Client: The target is small ribosomal subunit protein bS18: MTQCYFSANNVKLIDYKDAEILKKYINPHGRMIASKHTGVCAKHQRQLANAVKRARFMALLPFVAK

The starting antibody Fv, numbered sequentially along each chain, is: VH: QVQLVQSGAEVKKPGASVKVSCKASGYTFTDYAMNWVRQAPGQGLEWMGLILVDIGDTNYAQKLQGRVTMTTDTSTSTAYMELRSLRSDDTAVYYCARYDDYGSRDYWGQGTLVTVSS VL: DIQMTQSPSSLSASVGDRVTITCKASQNIYSRLGWYQQKPGKAPKRLIYSASSLQSGVPSRFSGSGSGTEFTLTISNLQPEDFATYYCQQYASPSRTFGQGTKLEIK

Modelled complex:
């Protein structure tokens, strides 16, 4: 069972500028992976969704699958 | 209906500043970035920068760093672009434009002509 | 900044023709390219995103292709309403850039 990475590491705020972390939570089509597959908790999933959205607007987050 | 309505045309002298407004309606203003794009008469499109409306972070075109400021007022759903130390080659139509992710429909304001002349 | 170079700068074609516009990037932009149409006196509108994906409501006679550094916009069965200026835009870097534009005149 996957534990919430962000909770386990006491992450208080997910930084949209940390593209390497964010890339782990988007699929090859560029969509966010559902929390049931990643184990990310509801609080951090909402923060993650906002961070990914901001990173896309800032052109920091390329498509993983190329 | 998504709409971006910009402030009216302006005539400025070199060295002055201009602040163009862009009022958004028909969508959740804080869900998107706001881009600013300008076009000098008879010329192509030039991207000026963007603002993340929800947190206020900005990213400006390198050539405009130091002269441009983009802000928002979320209570009125209005974005602002201020350009300082105007020069005659800043004469252009200035557009605000909303994109979201890669597939969302873009929406553009009607454009604001800023004329800089002595 | 990533430089975007369009060719040709202008072209003339007849209704029914097939035209191709090319855009070259100064470095790899993967598929992070959009194509925009602008008619005189109007704001631009996006036709294509991600190099080849058609925006909803855009006629299928518009198509895009390419990746890396070279991209094309193809308009098949050219119609009178396709008279416009076309721009590519890269969004692979935080500082977006447009190509200089291609003016398409319909005879």
């Amino acid at each position: 069972m996957t534990q919430c990475y962000f909770s386990a590491n006491n992450v208080k705020l997910i930084d949209y500028k940390d593209a390497e972390i964010l890339k782990k939570y988007i699929n090859p089509h560029g969509r966010m992976i559902a929390s049931k597959h990643t184990g990310v908790c509801a609080k951090h999933q909402r923060q993650l969704a906002n961070a990914v959205k901001r990173a896309r607007f800032m052109a920091l987050l390329p498509f993983v699958a190329k | 209906q998504v709409q971006l309505v910009q402030s009216g045309a302006e005539v400025k002298k070199p060295g002055a500043s201009v602040k163009v407004s862009c009022k958004a309606s028909g969508y959740t203003f804080t869900d998107y970035a706001m881009n600013w794009v300008r076009q000098a008469p008879g010329q192509g499109l030039e991207w000026m920068g963007l603002i993340l409306v929800d947190i206020g972070d900005t990213n400006y075109a390198q050539k405009l760093q130091g002269r441009v400021t983009m802000t928002t007022d979320t209570s009125t759903s209005t974005a602002y672009m201020e350009l300082r130390s105007l020069r005659s080659d800043d004469t252009a139509v200035y557009y605000c434009a909303r994109y979201d992710d890669y597939g969302s429909r873009d929406y553009w304001g009607q454009g604001t002509l800023v004329t800089v002349s002595s | 900044d990533i430089q975007m170079t369009q060719s040709p700068s202008s072209l003339s074609a007849s209704v029914g023709d097939r035209v191709t516009i090319t855009c070259k990037a100064s470095q790899n932009i993967y598929s992070r390219l959009g194509w925009y149409q602008q008619k005189p006196g109007k704001a631009p509108k996006r036709l294509i995103y991600s190099a080849s994906s058609l925006q909803s409501g855009v006629p299928s006679r518009f198509s895009g292709s390419g990746s890396g550094t070279e991209f094309t916009l193809t308009i098949s069965n050219l119609q009178p309403e396709d008279f416009a200026t076309y721009y590519c835009q890269q969004y692979a870097s935080p500082s977006r850039t447009f190509g200089q534009g291609t003016k398409l005149e319909i005879k």

Consultant: All structures and binding effects here are computed predictions, not measurements.

Client: What do heavy-chain A33->R, L50->V and D54->R do?

Consultant: They are predicted to strongly destabilize the complex, leaving no reliable pose. Originally, A33 packs against target F57, L50 meets target M58, and D54 forms a salt bridge with target R54. Arginines could crowd the first contact and turn that salt bridge into repulsion.

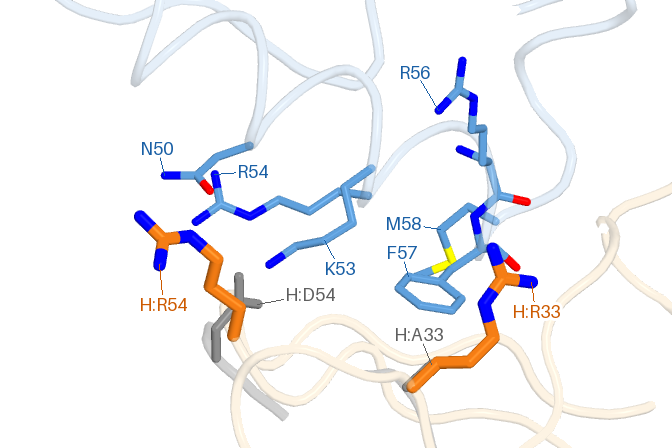
Heavy-chain A33->R and D54->R overlaid on the parent pose near target R54 and F57, with old side chains gray, new ones orange and target residues blue. These views use one predicted model apiece and draw its polar contacts as dashes; the discussion ignores those that don't recur across predictions.

Client: What about heavy-chain L50->G, N59->P and D101->S?

Consultant: This variant is predicted to be deleterious, and its pose is uncertain. L50 and N59 in CDR-H2 both rest against target M58, while D101 only grazes target R56. Glycine removes a packing side chain, and proline may distort the backbone.

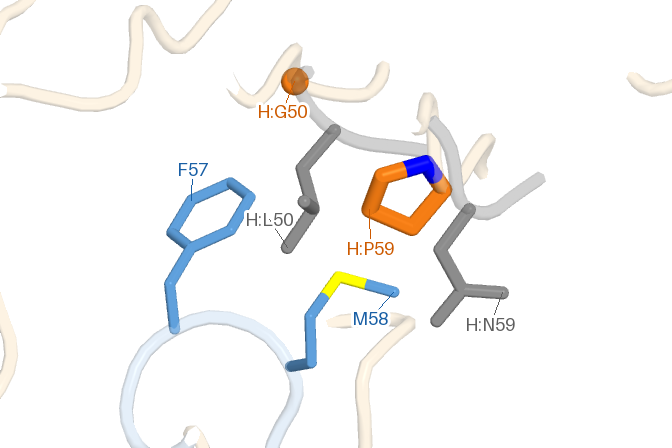
Heavy-chain N59->P and L50->G with target F57 and M58.

Client: And heavy-chain D31->N, Y32->F and D101->K?

Consultant: These are predicted to destabilize the complex, again without a dependable pose. Y32 packs on target F57, which phenylalanine could plausibly do too. D31 and D101 lie near target K53 and R56, so losing their negative charges may matter more.

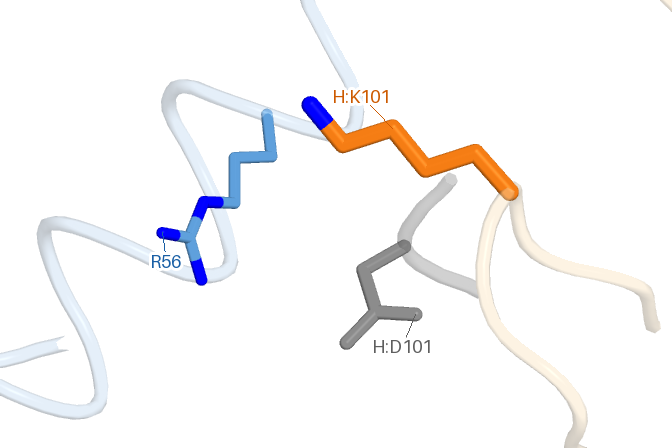
Heavy-chain D101->K with target R56.

Client: How does heavy-chain R105->P fare with light-chain A92->W and P94->I?

Consultant: The combination is predicted to be beneficial and becomes the parent sequence. In CDR-L3, I94 packs against target M58, which proline only brushed, possibly adding hydrophobic burial. W92 still just grazes target A59, and position 105 makes no stable contact. Heavy-chain Y99 replaces D100 against target F57, and heavy-chain N59 loses its packing on M58. No mutation can be credited alone.

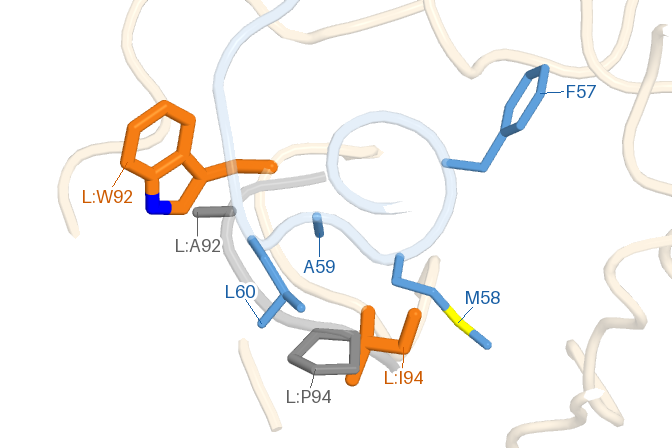
Light-chain P94->I and A92->W with target M58 and A59.

Client: What happens with heavy-chain Y99->E and P105->A plus light-chain I94->A?

Consultant: A strongly deleterious effect is predicted, with no trustworthy pose. Glutamate replaces the ring against target F57 with a charge, and alanine shortens the side chain reaching target M58. Both plausibly weaken hydrophobic packing, while P105 has no steady contact to lose.

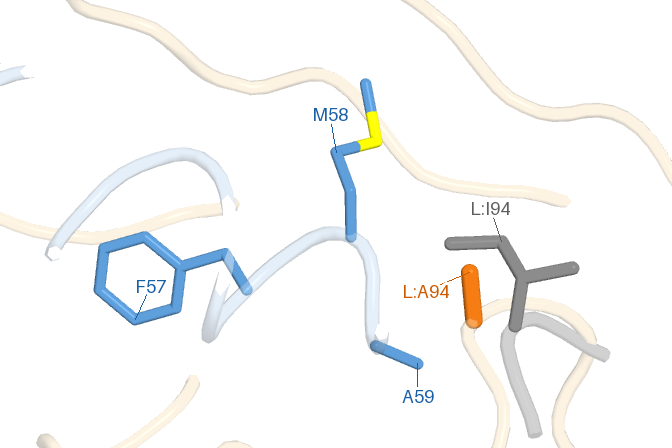
Light-chain I94->A overlaid on the parent pose near target M58.

Client: And heavy-chain G103->S with light-chain Y49->K?

Consultant: The pair is predicted to be neutral, so the parent sequence stays. G103 only skims target F63, whereas serine hydrogen-bonds to the target's R56 backbone and packs on F57. Framework position 49 loses a faint contact with target K66. The added contacts bring no evident gain.

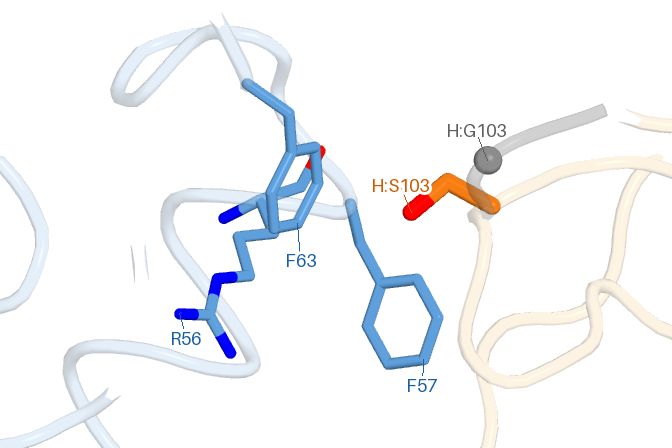
Heavy-chain G103->S with target R56, F57 and F63.

Client: What about heavy-chain D57->V with light-chain R32->Y?

Consultant: Together they are predicted to destabilize the complex. Tyrosine preserves arginine's packing and backbone hydrogen bond with target F63. Valine, however, trades aspartate's hydrogen bond and packing with target Y16 for contact with M58. Heavy-chain L52 also loses Y16, and L50 loses M58, so disruption around CDR-H2 seems the likelier cause.

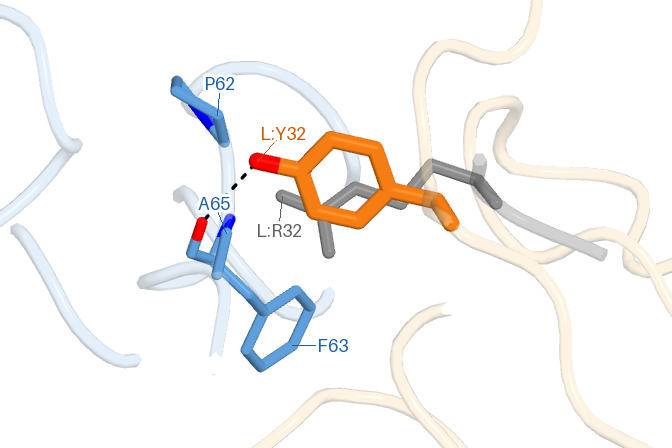
Light-chain R32->Y with target P62, F63 and A65.

Client: How about heavy-chain Y32->I with light-chain Y49->L and S93->Y?

Consultant: This variant is predicted to be neutral and is not kept. Positions 32 and 93 only brush target F57 and A59, before and after, and L49 loses the faint touch on target K66. Light-chain R32 and I94 gain packing on target A65 and A59, without apparent benefit.

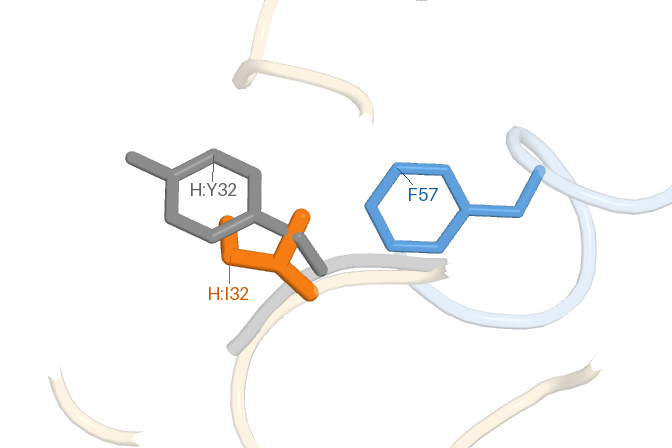
Heavy-chain Y32->I with target F57.

Client: And heavy-chain Y32->I with light-chain R96->V?

Consultant: That is predicted to destabilize the complex severely, and no clear pose emerges. R96 hydrogen-bonds to the backbone of target F57, which a valine side chain cannot do. Since Y32->I appears in the preceding neutral variant, R96->V is the stronger suspect.

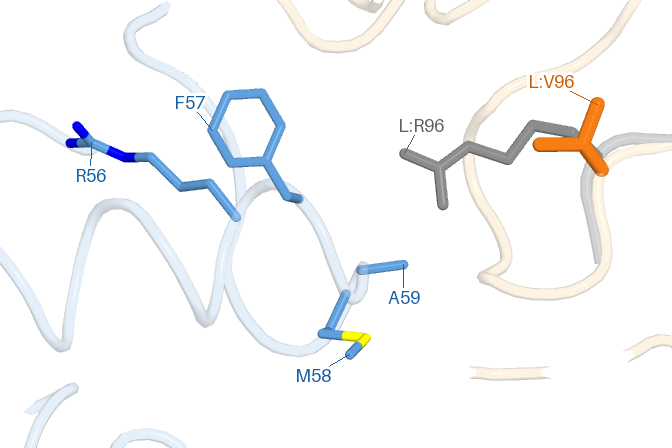
Light-chain R96->V with target F57 and its neighbors.

Client: What do heavy-chain L52->Y and G103->D do?

Consultant: They are predicted to be highly deleterious, with the pose unresolved. L52 nestles among target Y16, R54, F57 and M58, where tyrosine may not fit. Aspartate also adds bulk and charge where G103 skims target F63.

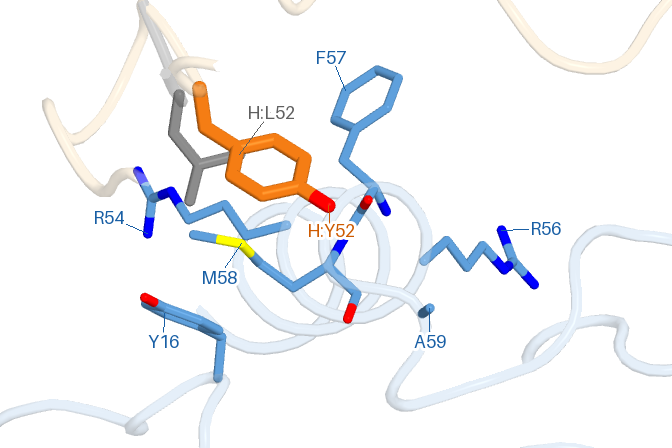
Heavy-chain L52->Y overlaid on the parent pose among target Y16, R54, F57 and M58.

Client: And heavy-chain L52->S and D54->Y with light-chain S93->I?

Consultant: Strong destabilization of the complex is predicted, with no credible pose. Small, polar serine probably cannot replace leucine's packing, and tyrosine cannot keep the salt bridge to target R54. S93, only grazing target A59, seems less important.

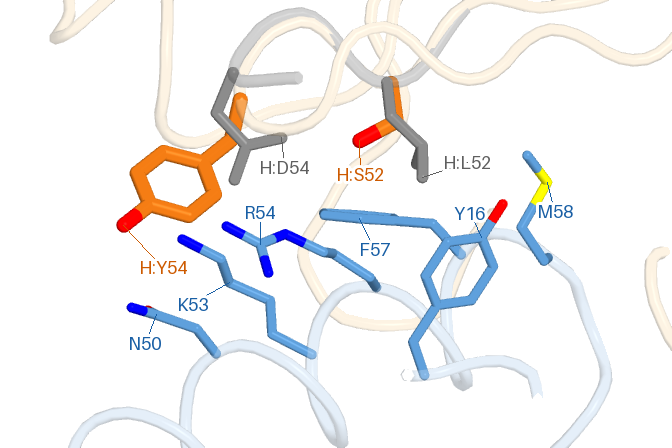
Heavy-chain L52->S and D54->Y overlaid on the parent pose near target Y16, R54, F57 and M58.

Client: What about heavy-chain L50->V and D101->E?

Consultant: These are predicted to stabilize the complex, and both enter the parent sequence. Valine keeps leucine's packing on target M58. Position 101 shifts from brushing target F63 to brushing R56 and F57. Negative charge near R56 may help, but the contacts do not clearly explain the gain.

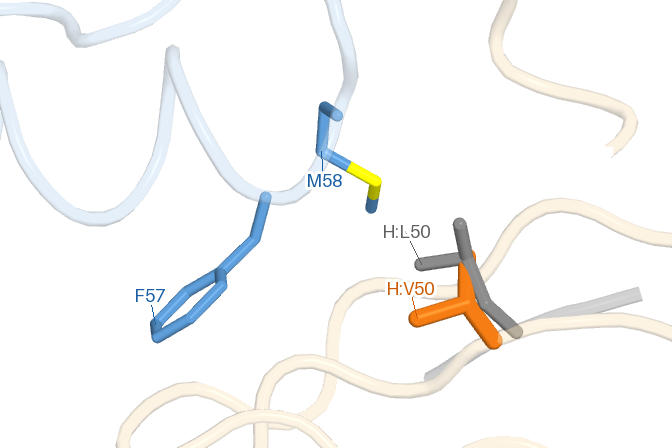
Heavy-chain L50->V with target F57 and M58.

Client: How does heavy-chain L52->V fare with light-chain R96->V?

Consultant: The pair is predicted to be very deleterious and gives no reliable pose. Valine at 52 stays hydrophobic but may be too short to span target Y16, R54, F57 and M58. Valine at 96 forfeits the hydrogen bond to F57's backbone. Either could be responsible.

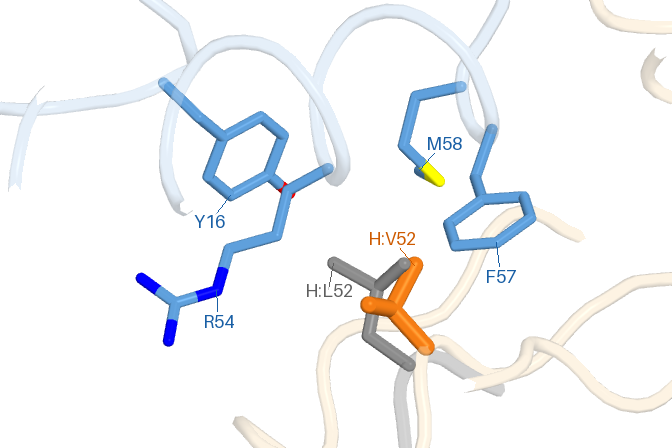
Heavy-chain L52->V with target Y16, R54, F57 and M58.

Client: And heavy-chain Y99->F and D106->A with light-chain R32->Y?

Consultant: This variant is predicted to be beneficial and becomes the parent sequence. F99 retains packing on target F57, and position 106 has no steady contact. Where this parent's R32 only packs on target F63, tyrosine adds packing on P62 and a hydrogen bond to F63's backbone.

Heavy-chain Y32 now packs on target F57, light-chain I94 reaches A59, and light-chain R96 also bonds to the R56 backbone, though heavy-chain V50 loses M58. The gain may be shared among the mutations.

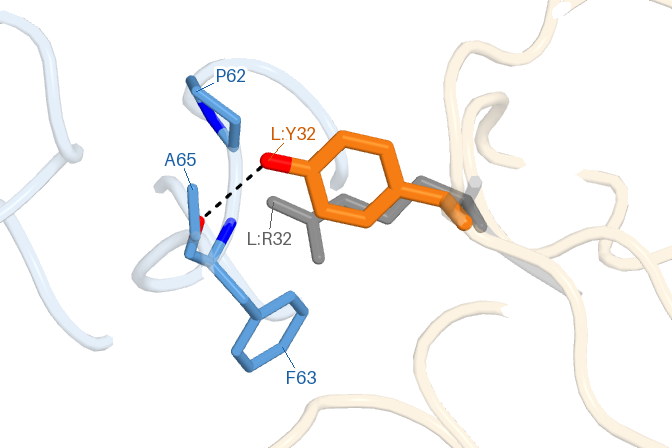
Light-chain R32->Y with target P62, F63 and A65.

Client: What about heavy-chain Y32->K and N59->E with light-chain R96->Q?

Consultant: They are predicted to greatly destabilize the complex, leaving the pose uncertain. Lysine replaces a ring against target F57, and glutamate puts charge near target M58. Glutamine can donate hydrogen bonds, but may not reach the target's R56 and F57 backbone as arginine does.

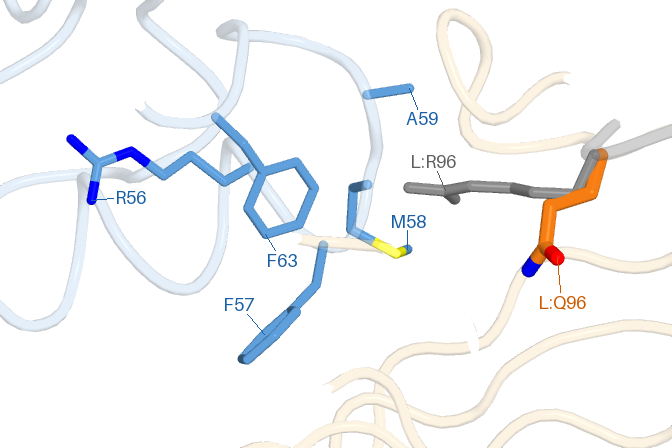
Light-chain R96->Q overlaid on the parent pose near target R56 and F57.

Client: And heavy-chain G103->D with light-chain I94->A and R96->Y?

Consultant: A severely deleterious outcome is predicted, without a dependable pose. Alanine probably surrenders packing on target M58 and A59, and tyrosine is unlikely to reproduce arginine's backbone bonds. Aspartate near target F63 may add to the cost.

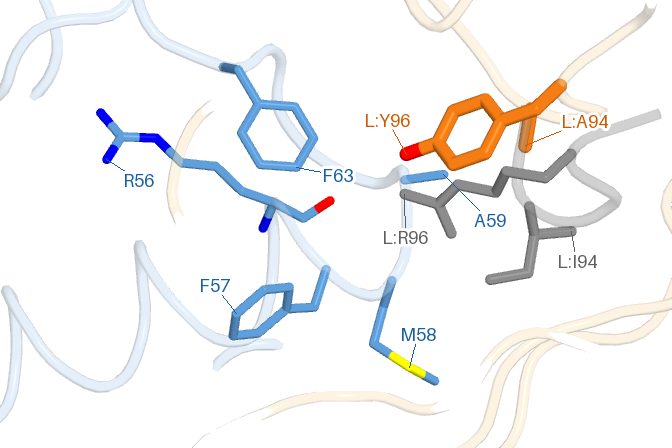
Light-chain R96->Y and I94->A with target R56, F57, M58 and A59.

Client: Which design comes out best overall?

Consultant: It carries heavy-chain L50->V, Y99->F, D101->E, R105->P and D106->A, with light-chain R32->Y, A92->W and P94->I. Its complex is predicted to be far more stable than the starting one, with moderate confidence in the interface.

Its sequence is: VH: QVQLVQSGAEVKKPGASVKVSCKASGYTFTDYAMNWVRQAPGQGLEWMGVILVDIGDTNYAQKLQGRVTMTTDTSTSTAYMELRSLRSDDTAVYYCARFDEYGSPAYWGQGTLVTVSS VL: DIQMTQSPSSLSASVGDRVTITCKASQNIYSYLGWYQQKPGKAPKRLIYSASSLQSGVPSRFSGSGSGTEFTLTISNLQPEDFATYYCQQYWSISRTFGQGTKLEIK

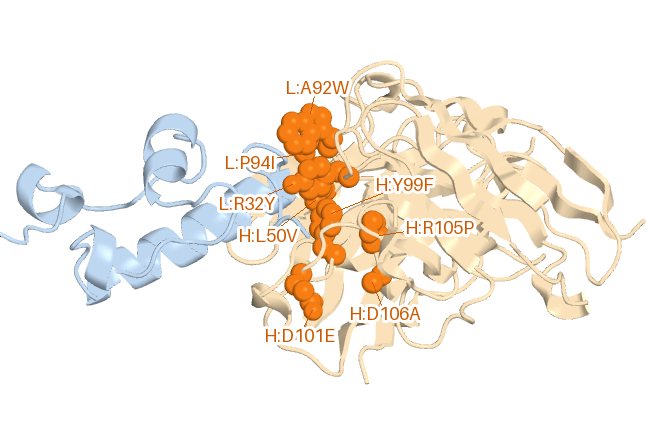
The whole final complex, with the target pale blue, the binder pale orange and side chains that differ from the start as orange spheres.

Client: What does this target want from a binder?

Consultant: The predictions favor hydrophobic packing around target F57 and M58, supplied by heavy-chain Y32, A33, L52 and F99 and light-chain I94. Heavy-chain L52 and I55 also cover target Y16 and R54, while light-chain Y32 lays a ring against P62 and F63.

Around that core, they favor acidic heavy-chain D31 and D54 opposite target K53 and R54, heavy-chain D57 hydrogen-bonding to Y16, and light-chain R96 bonding to the R56 and F57 backbone.

They disfavor replacing heavy-chain L52 or light-chain R96, shrinking light-chain I94, removing those acids, or putting charge at heavy-chain 33, 99 or 103. Every variant combines mutations, so these preferences for individual positions remain inferences.